The target is an HMA domain-containing protein from Treponema.

Target sequence: MEQKIYVAGMTGSEDEQKTAAAVSAVAGVKRCVVNFEKAQVFVDYDENTADIEKTIRDAISSCGFDVLG

Starting nanobody, numbered sequentially along the chain: EVQLVESGGGLVQPGGSLRLSCAASGRTDGISAMGWYRQAPGKGRELVAGIFVSSGKTGYADSVKGRFTISRDNAKNTLYLQMNSLRPEDTAVYYCAFLTSTRIGGYHEYQAYWGQGTLVTVSS

Every structure and outcome below came from a prediction model, and nothing was measured in a binding experiment.

## S32T + Y110S

The variant S32T + Y110S came out far behind the starting design in the prediction. The binder's S32, in CDR1, had rested against target Q17. Its Y110, in CDR3, had hydrogen-bonded to target E16, packed against E16, Q17, A20 and V34, and made a backbone hydrogen bond with C32.

The model could not place the variant reliably. Trading a large ring for serine was a plausible cause, though the two mutations were not separated.

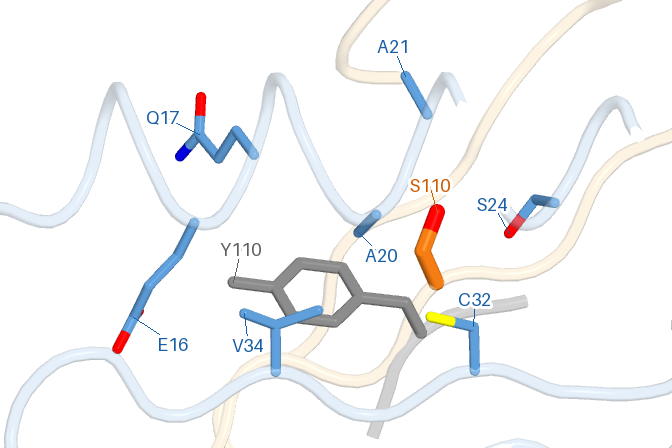
Y110S near target E16, Q17, A20 and V34, with the old side chain in gray, the new one in orange and the target's residues in blue. In every panel, a dashed line is a polar contact in that particular model; the text counts only contacts that most of the models share.

## A33V

A33V came out ahead in the prediction and became the reference. Alanine at this CDR1 position had only grazed target Q17, whereas valine packed against it, probably filling a small gap with its extra methyl groups. The binder's Y37 also gained packing on target A21, and its Y110 on target C32.

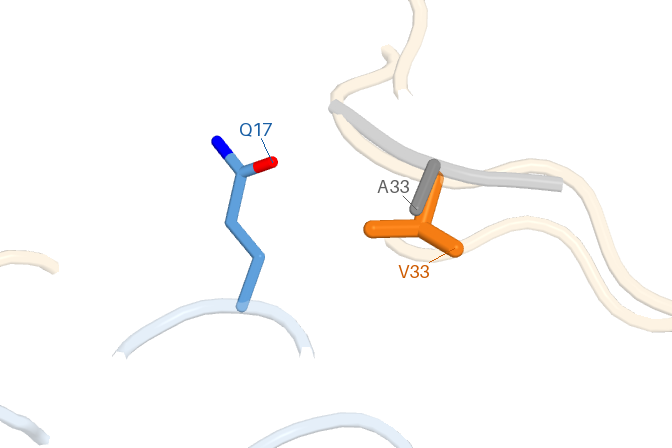
A33V beside target Q17.

## L99Y + Y110L

With L99Y + Y110L, the prediction fell far behind the reference. The binder's L99, in CDR3, had covered target A20 and A21, a small nonpolar patch on a helix. No dependable pose emerged for the variant. Tyrosine may have crowded that patch, and leucine at 110 could not supply the hydrogen bond to target E16, but either mutation could have been responsible.

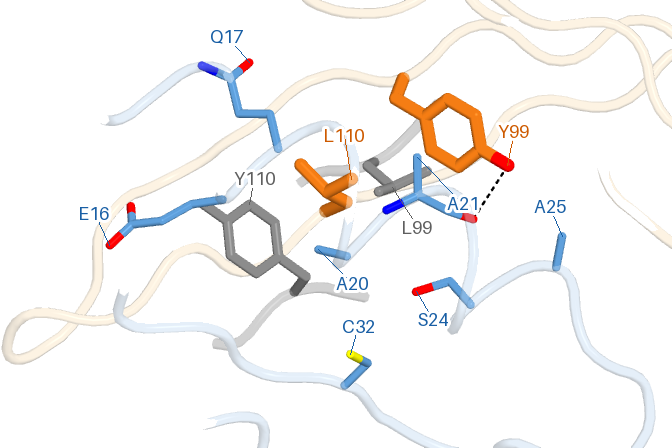
L99Y + Y110L near target E16, Q17, A20 and A21.

## H108I + E109D

H108I + E109D came out far behind the reference. In CDR3, H108 had hydrogen-bonded to target E16 and paired its backbone with target V34. The binder's E109 had formed a salt bridge with target R31 and packed against R31 and V33.

The variant's position on the target was unresolved. Isoleucine has no polar side chain, and aspartate holds its charge on a shorter arm, so both side-chain interactions were at risk.

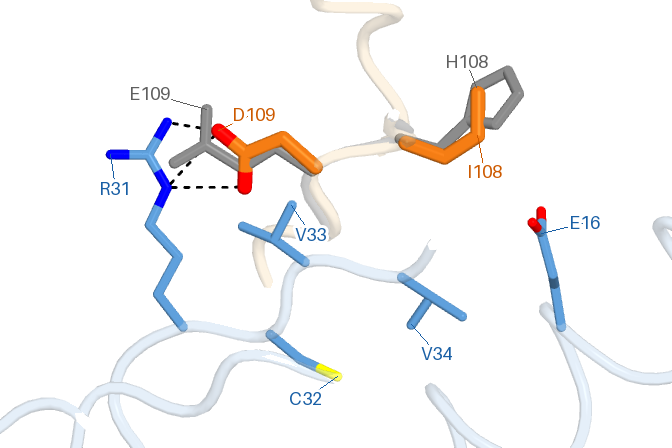
H108I + E109D beside target E16, R31, V33 and V34.

## G106Y + A112G

The CDR3 pair G106Y + A112G came out about level with the reference and was not kept. Binder residue 106 hydrogen-bonded to target N35 through its backbone, which tyrosine did just as glycine had. At 112, both alanine and glycine only brushed target S24. The binder's Y37 lost its contacts with target A21, at no evident net cost.

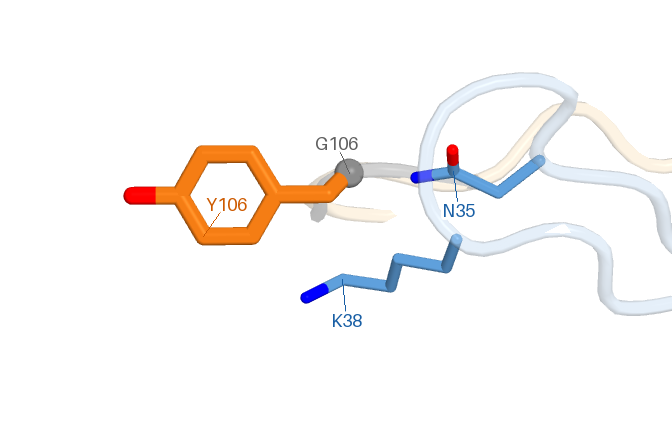
G106Y near target N35 and K38.

## G106A

On its own, G106A finished about even in the prediction, and the reference stood. The backbone hydrogen bond to target N35 survived again, suggesting that the side chain here mattered little. Two contacts that had arrived with A33V disappeared: binder Y37 on target A21, and binder Y110 on target C32.

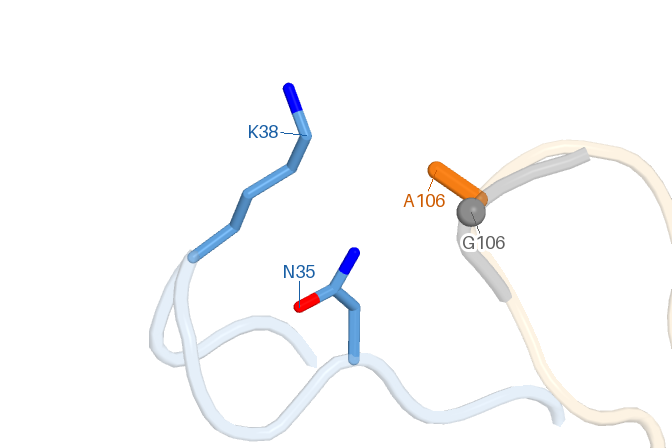
G106A near target N35 and K38.

## Y110W

Y110W put the design far behind the reference. Tyrosine had sat between the target helix carrying E16, Q17 and A20 and the strand carrying C32 and V34. With tryptophan, the model found no convincing arrangement. This single mutation showed that being aromatic was not enough: the larger ring system may not have fitted, and it lacked tyrosine's hydroxyl.

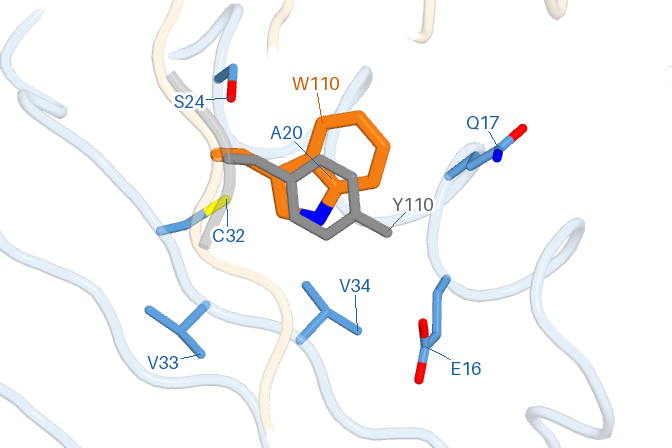
Y110W among target E16, Q17, A20, C32 and V34.

## H108F + Y110W

H108F + Y110W came out far behind in the prediction. The binder's H108 and Y110 had both hydrogen-bonded to target E16, and the variant had no trustworthy pose. Since Y110W alone had done the same, this showed only that phenylalanine at 108 did not rescue it.

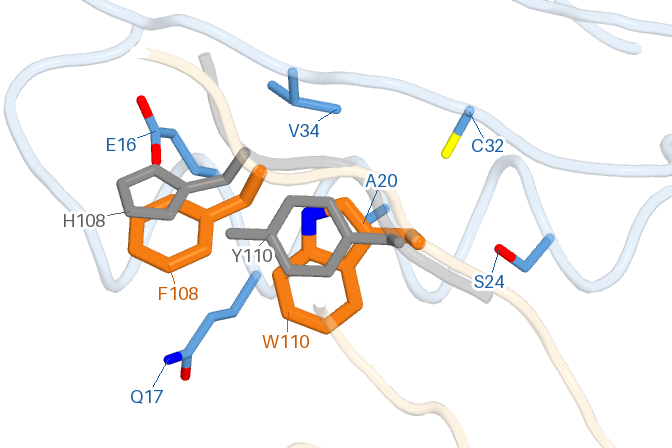
H108F + Y110W near target E16, C32 and V34.

## A112L

A112L moved ahead in the prediction and joined A33V in the reference. Where alanine had hardly reached target S24, leucine packed against both S24 and A25. These small helix residues probably left room for a longer nonpolar side chain to lie across them. Elsewhere, binder L99 gained packing on target Q17 while F52 lost it, and binder Y37 lost its contacts with target A21.

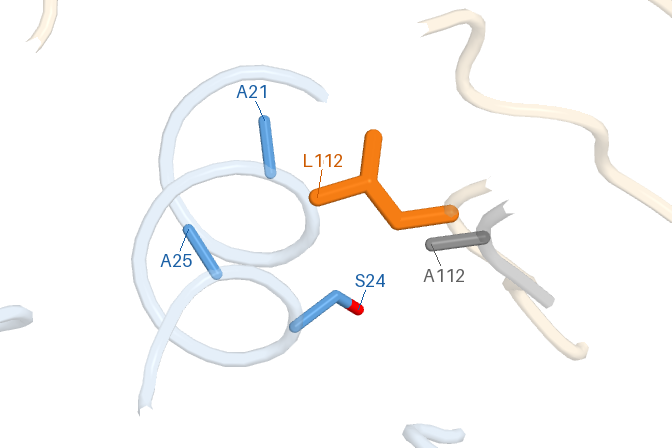
A112L beside target A21, S24 and A25.

## Y110M

The prediction placed Y110M far behind the reference. Methionine kept the backbone hydrogen bond with target C32 and still packed on E16 and A20, but it lost the hydrogen bond to E16 and the packing on Q17 and V34. Binder F52 regained target Q17, which did not make up the difference. The site seemed to need tyrosine's combination of a flat ring and a polar tip.

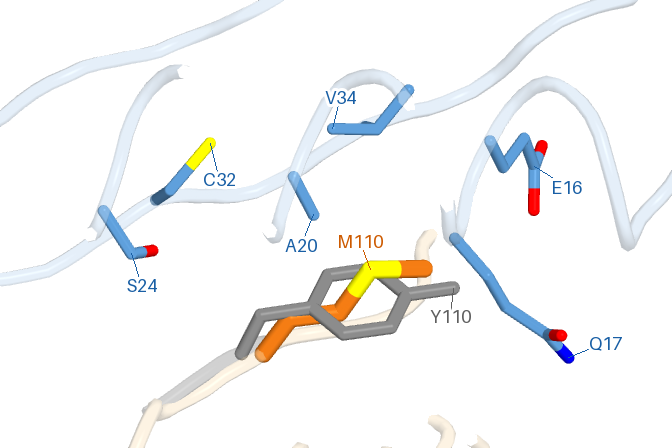
Y110M among target E16, Q17, A20 and V34.

## L99E

L99E came out far behind, and the reference was unchanged. Leucine had packed on target Q17, A20 and A21. The variant adopted a different pose, with the glutamate forming a salt bridge to target K4 and both hydrogen-bonding to and packing on Y6. Burying a charge against the two alanines would probably have been costly, and an attractive salt bridge elsewhere did not compensate.

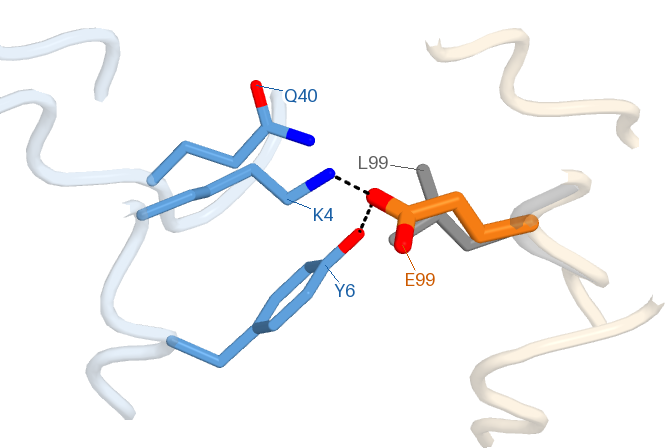
L99E near target K4, Y6 and Q40, with the old binder laid onto the new pose.

## F52A + G106A

In the prediction, F52A + G106A landed far behind the reference. The binder's F52, in CDR2, had packed against target E14, which alanine scarcely reached. A106 kept the backbone bond to target N35, and binder Y107 gained packing on target Q40. Because G106A had been neutral on an earlier reference, losing the phenyl ring was the likelier cause.

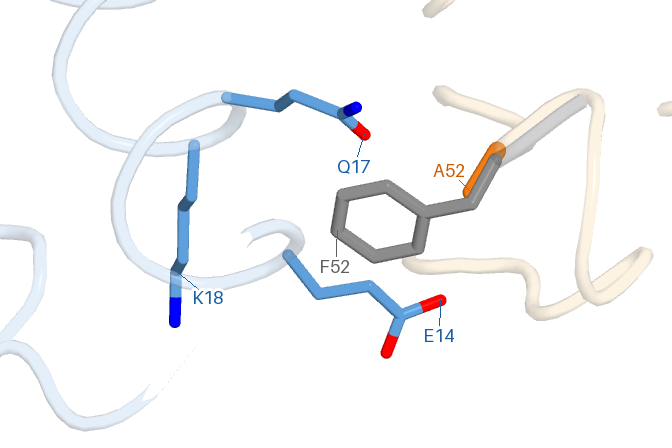
F52A near target E14, Q17 and K18.

## G106A + Q111I

G106A + Q111I came out ahead, and both mutations entered the reference alongside A33V and A112L. A106 preserved the backbone bond to target N35. In CDR3, Q111 had grazed target K30, and isoleucine made only glancing contact with K30 and R31. Binder Y107 gained packing on target V34 and Q40, while F52 took over target Q17 from L99.

The earlier neutral result for G106A hinted at Q111I, but that mutation was never tried alone, and its own contacts did not explain the gain.

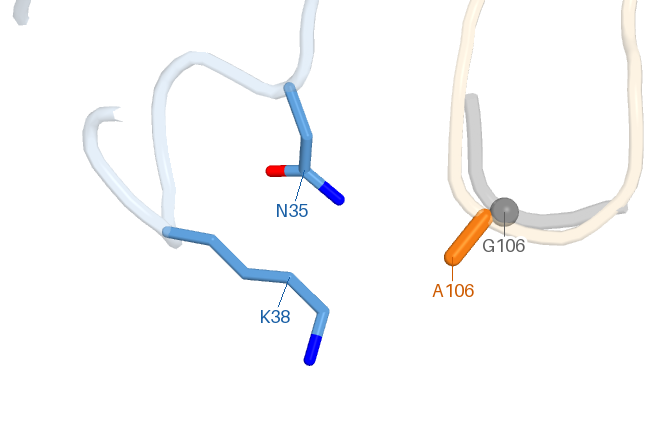
G106A near target N35 and K38.

## Y107W

Y107W came out roughly level and was not carried forward. The binder's Y107, in CDR3, had lain across target V33, V34, N35, Q40 and F42, with a hydrogen bond to Q40. Tryptophan gave up that bond and the packing on F42, but kept the rest and reached target K38. This face of the target's sheet appeared able to accommodate a larger ring.

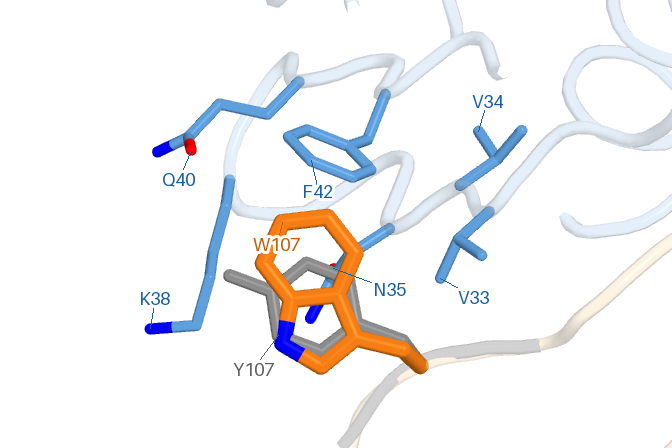
Y107W against target V33, N35, K38, Q40 and F42.

## Y107F

Y107F was neither ahead nor behind in the prediction, so tyrosine stayed. Phenylalanine retained all the packing and added target K38, while losing the hydrogen bond to Q40. Together with the tryptophan result, this suggested that aromatic coverage mattered more here than the hydroxyl.

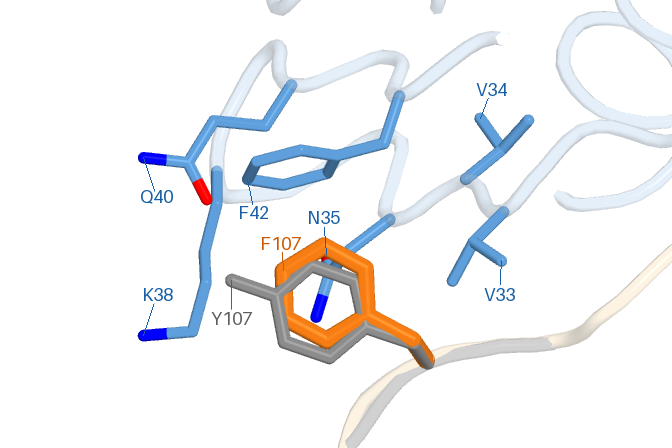
Y107F against target V33, N35, K38, Q40 and F42.

## L112A

The reversion L112A fell behind the reference. Packing on target S24 and A25 shrank to a light touch on S24. This mirrored the earlier gain and supported the idea that leucine's reach was still useful after G106A + Q111I.

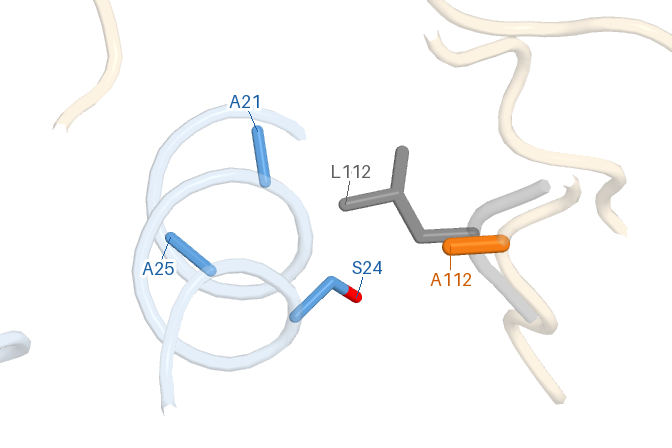
L112A beside target A21, S24 and A25.

## F52L + Y107R

F52L + Y107R came out far behind in the prediction. Leucine at 52 held on to target E14 but lost Q17. Arginine at 107 packed only on target V33 and F42, giving up V34, N35 and Q40, and binder A106 lost its backbone bond to N35. Both mutations removed a ring and reduced coverage, so the loss could not be assigned to just one.

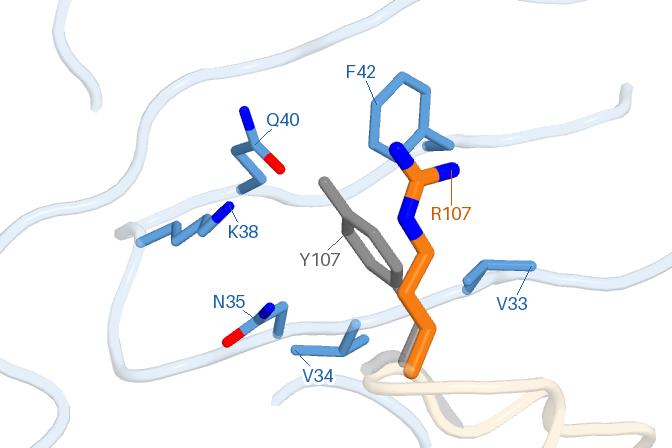
Y107R near target V33, N35, Q40 and F42.

## H108I

Alone, H108I came out about even with the reference and was not kept. Isoleucine lost the hydrogen bond to target E16 but preserved the backbone pairing with V34, so the histidine side chain looked dispensable. That cast suspicion on E109D, or the combination, in the earlier H108I + E109D variant, although the reference had changed since then.

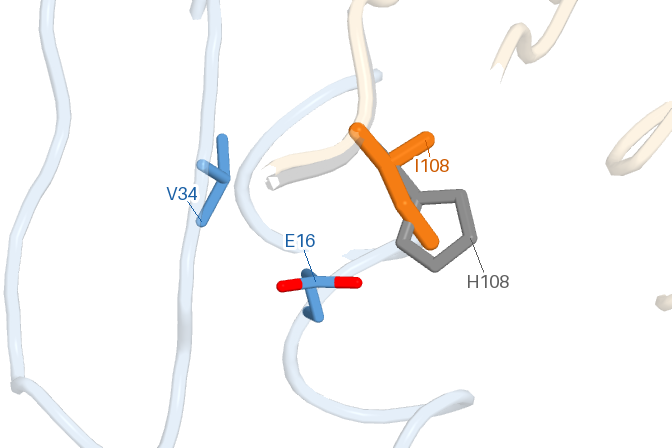
H108I beside target E16 and V34.

## What this target wants

The best design carried A33V + G106A + Q111I + A112L. It came out far ahead of the start in the prediction, with a confidently modelled interface.

Final sequence: EVQLVESGGGLVQPGGSLRLSCAASGRTDGISVMGWYRQAPGKGRELVAGIFVSSGKTGYADSVKGRFTISRDNAKNTLYLQMNSLRPEDTAVYYCAFLTSTRIGAYHEYILYWGQGTLVTVSS

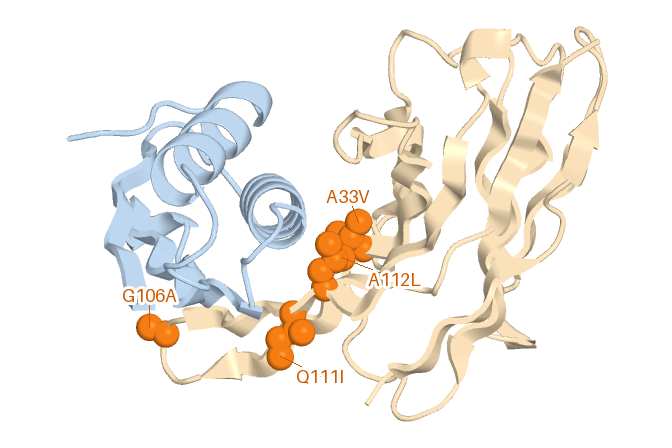
The final complex, with the target in pale blue, the binder in pale orange and the side chains that differ from the start as orange spheres.

The predictions favored a CDR3 whose backbone hydrogen-bonded along the target strand, with binder residues 106, 108 and 110 meeting target N35, V34 and C32. Side chains at 106 and 108 had some freedom, but 110 called for tyrosine, bridging strand and helix and bonding to target E16. Position 107 accepted tyrosine, phenylalanine or tryptophan. Glutamate at 109, paired with target R31, looked worth keeping on less direct evidence.

Along the target helix, the predictions favored nonpolar packing: binder F52 on target E14 and Q17, binder V33 on Q17, L99 on A20 and A21, and L112 on S24 and A25. They argued against replacing Y110, putting a negative charge at 99 or shrinking 112, and, more tentatively, against removing the rings at 52 and 107.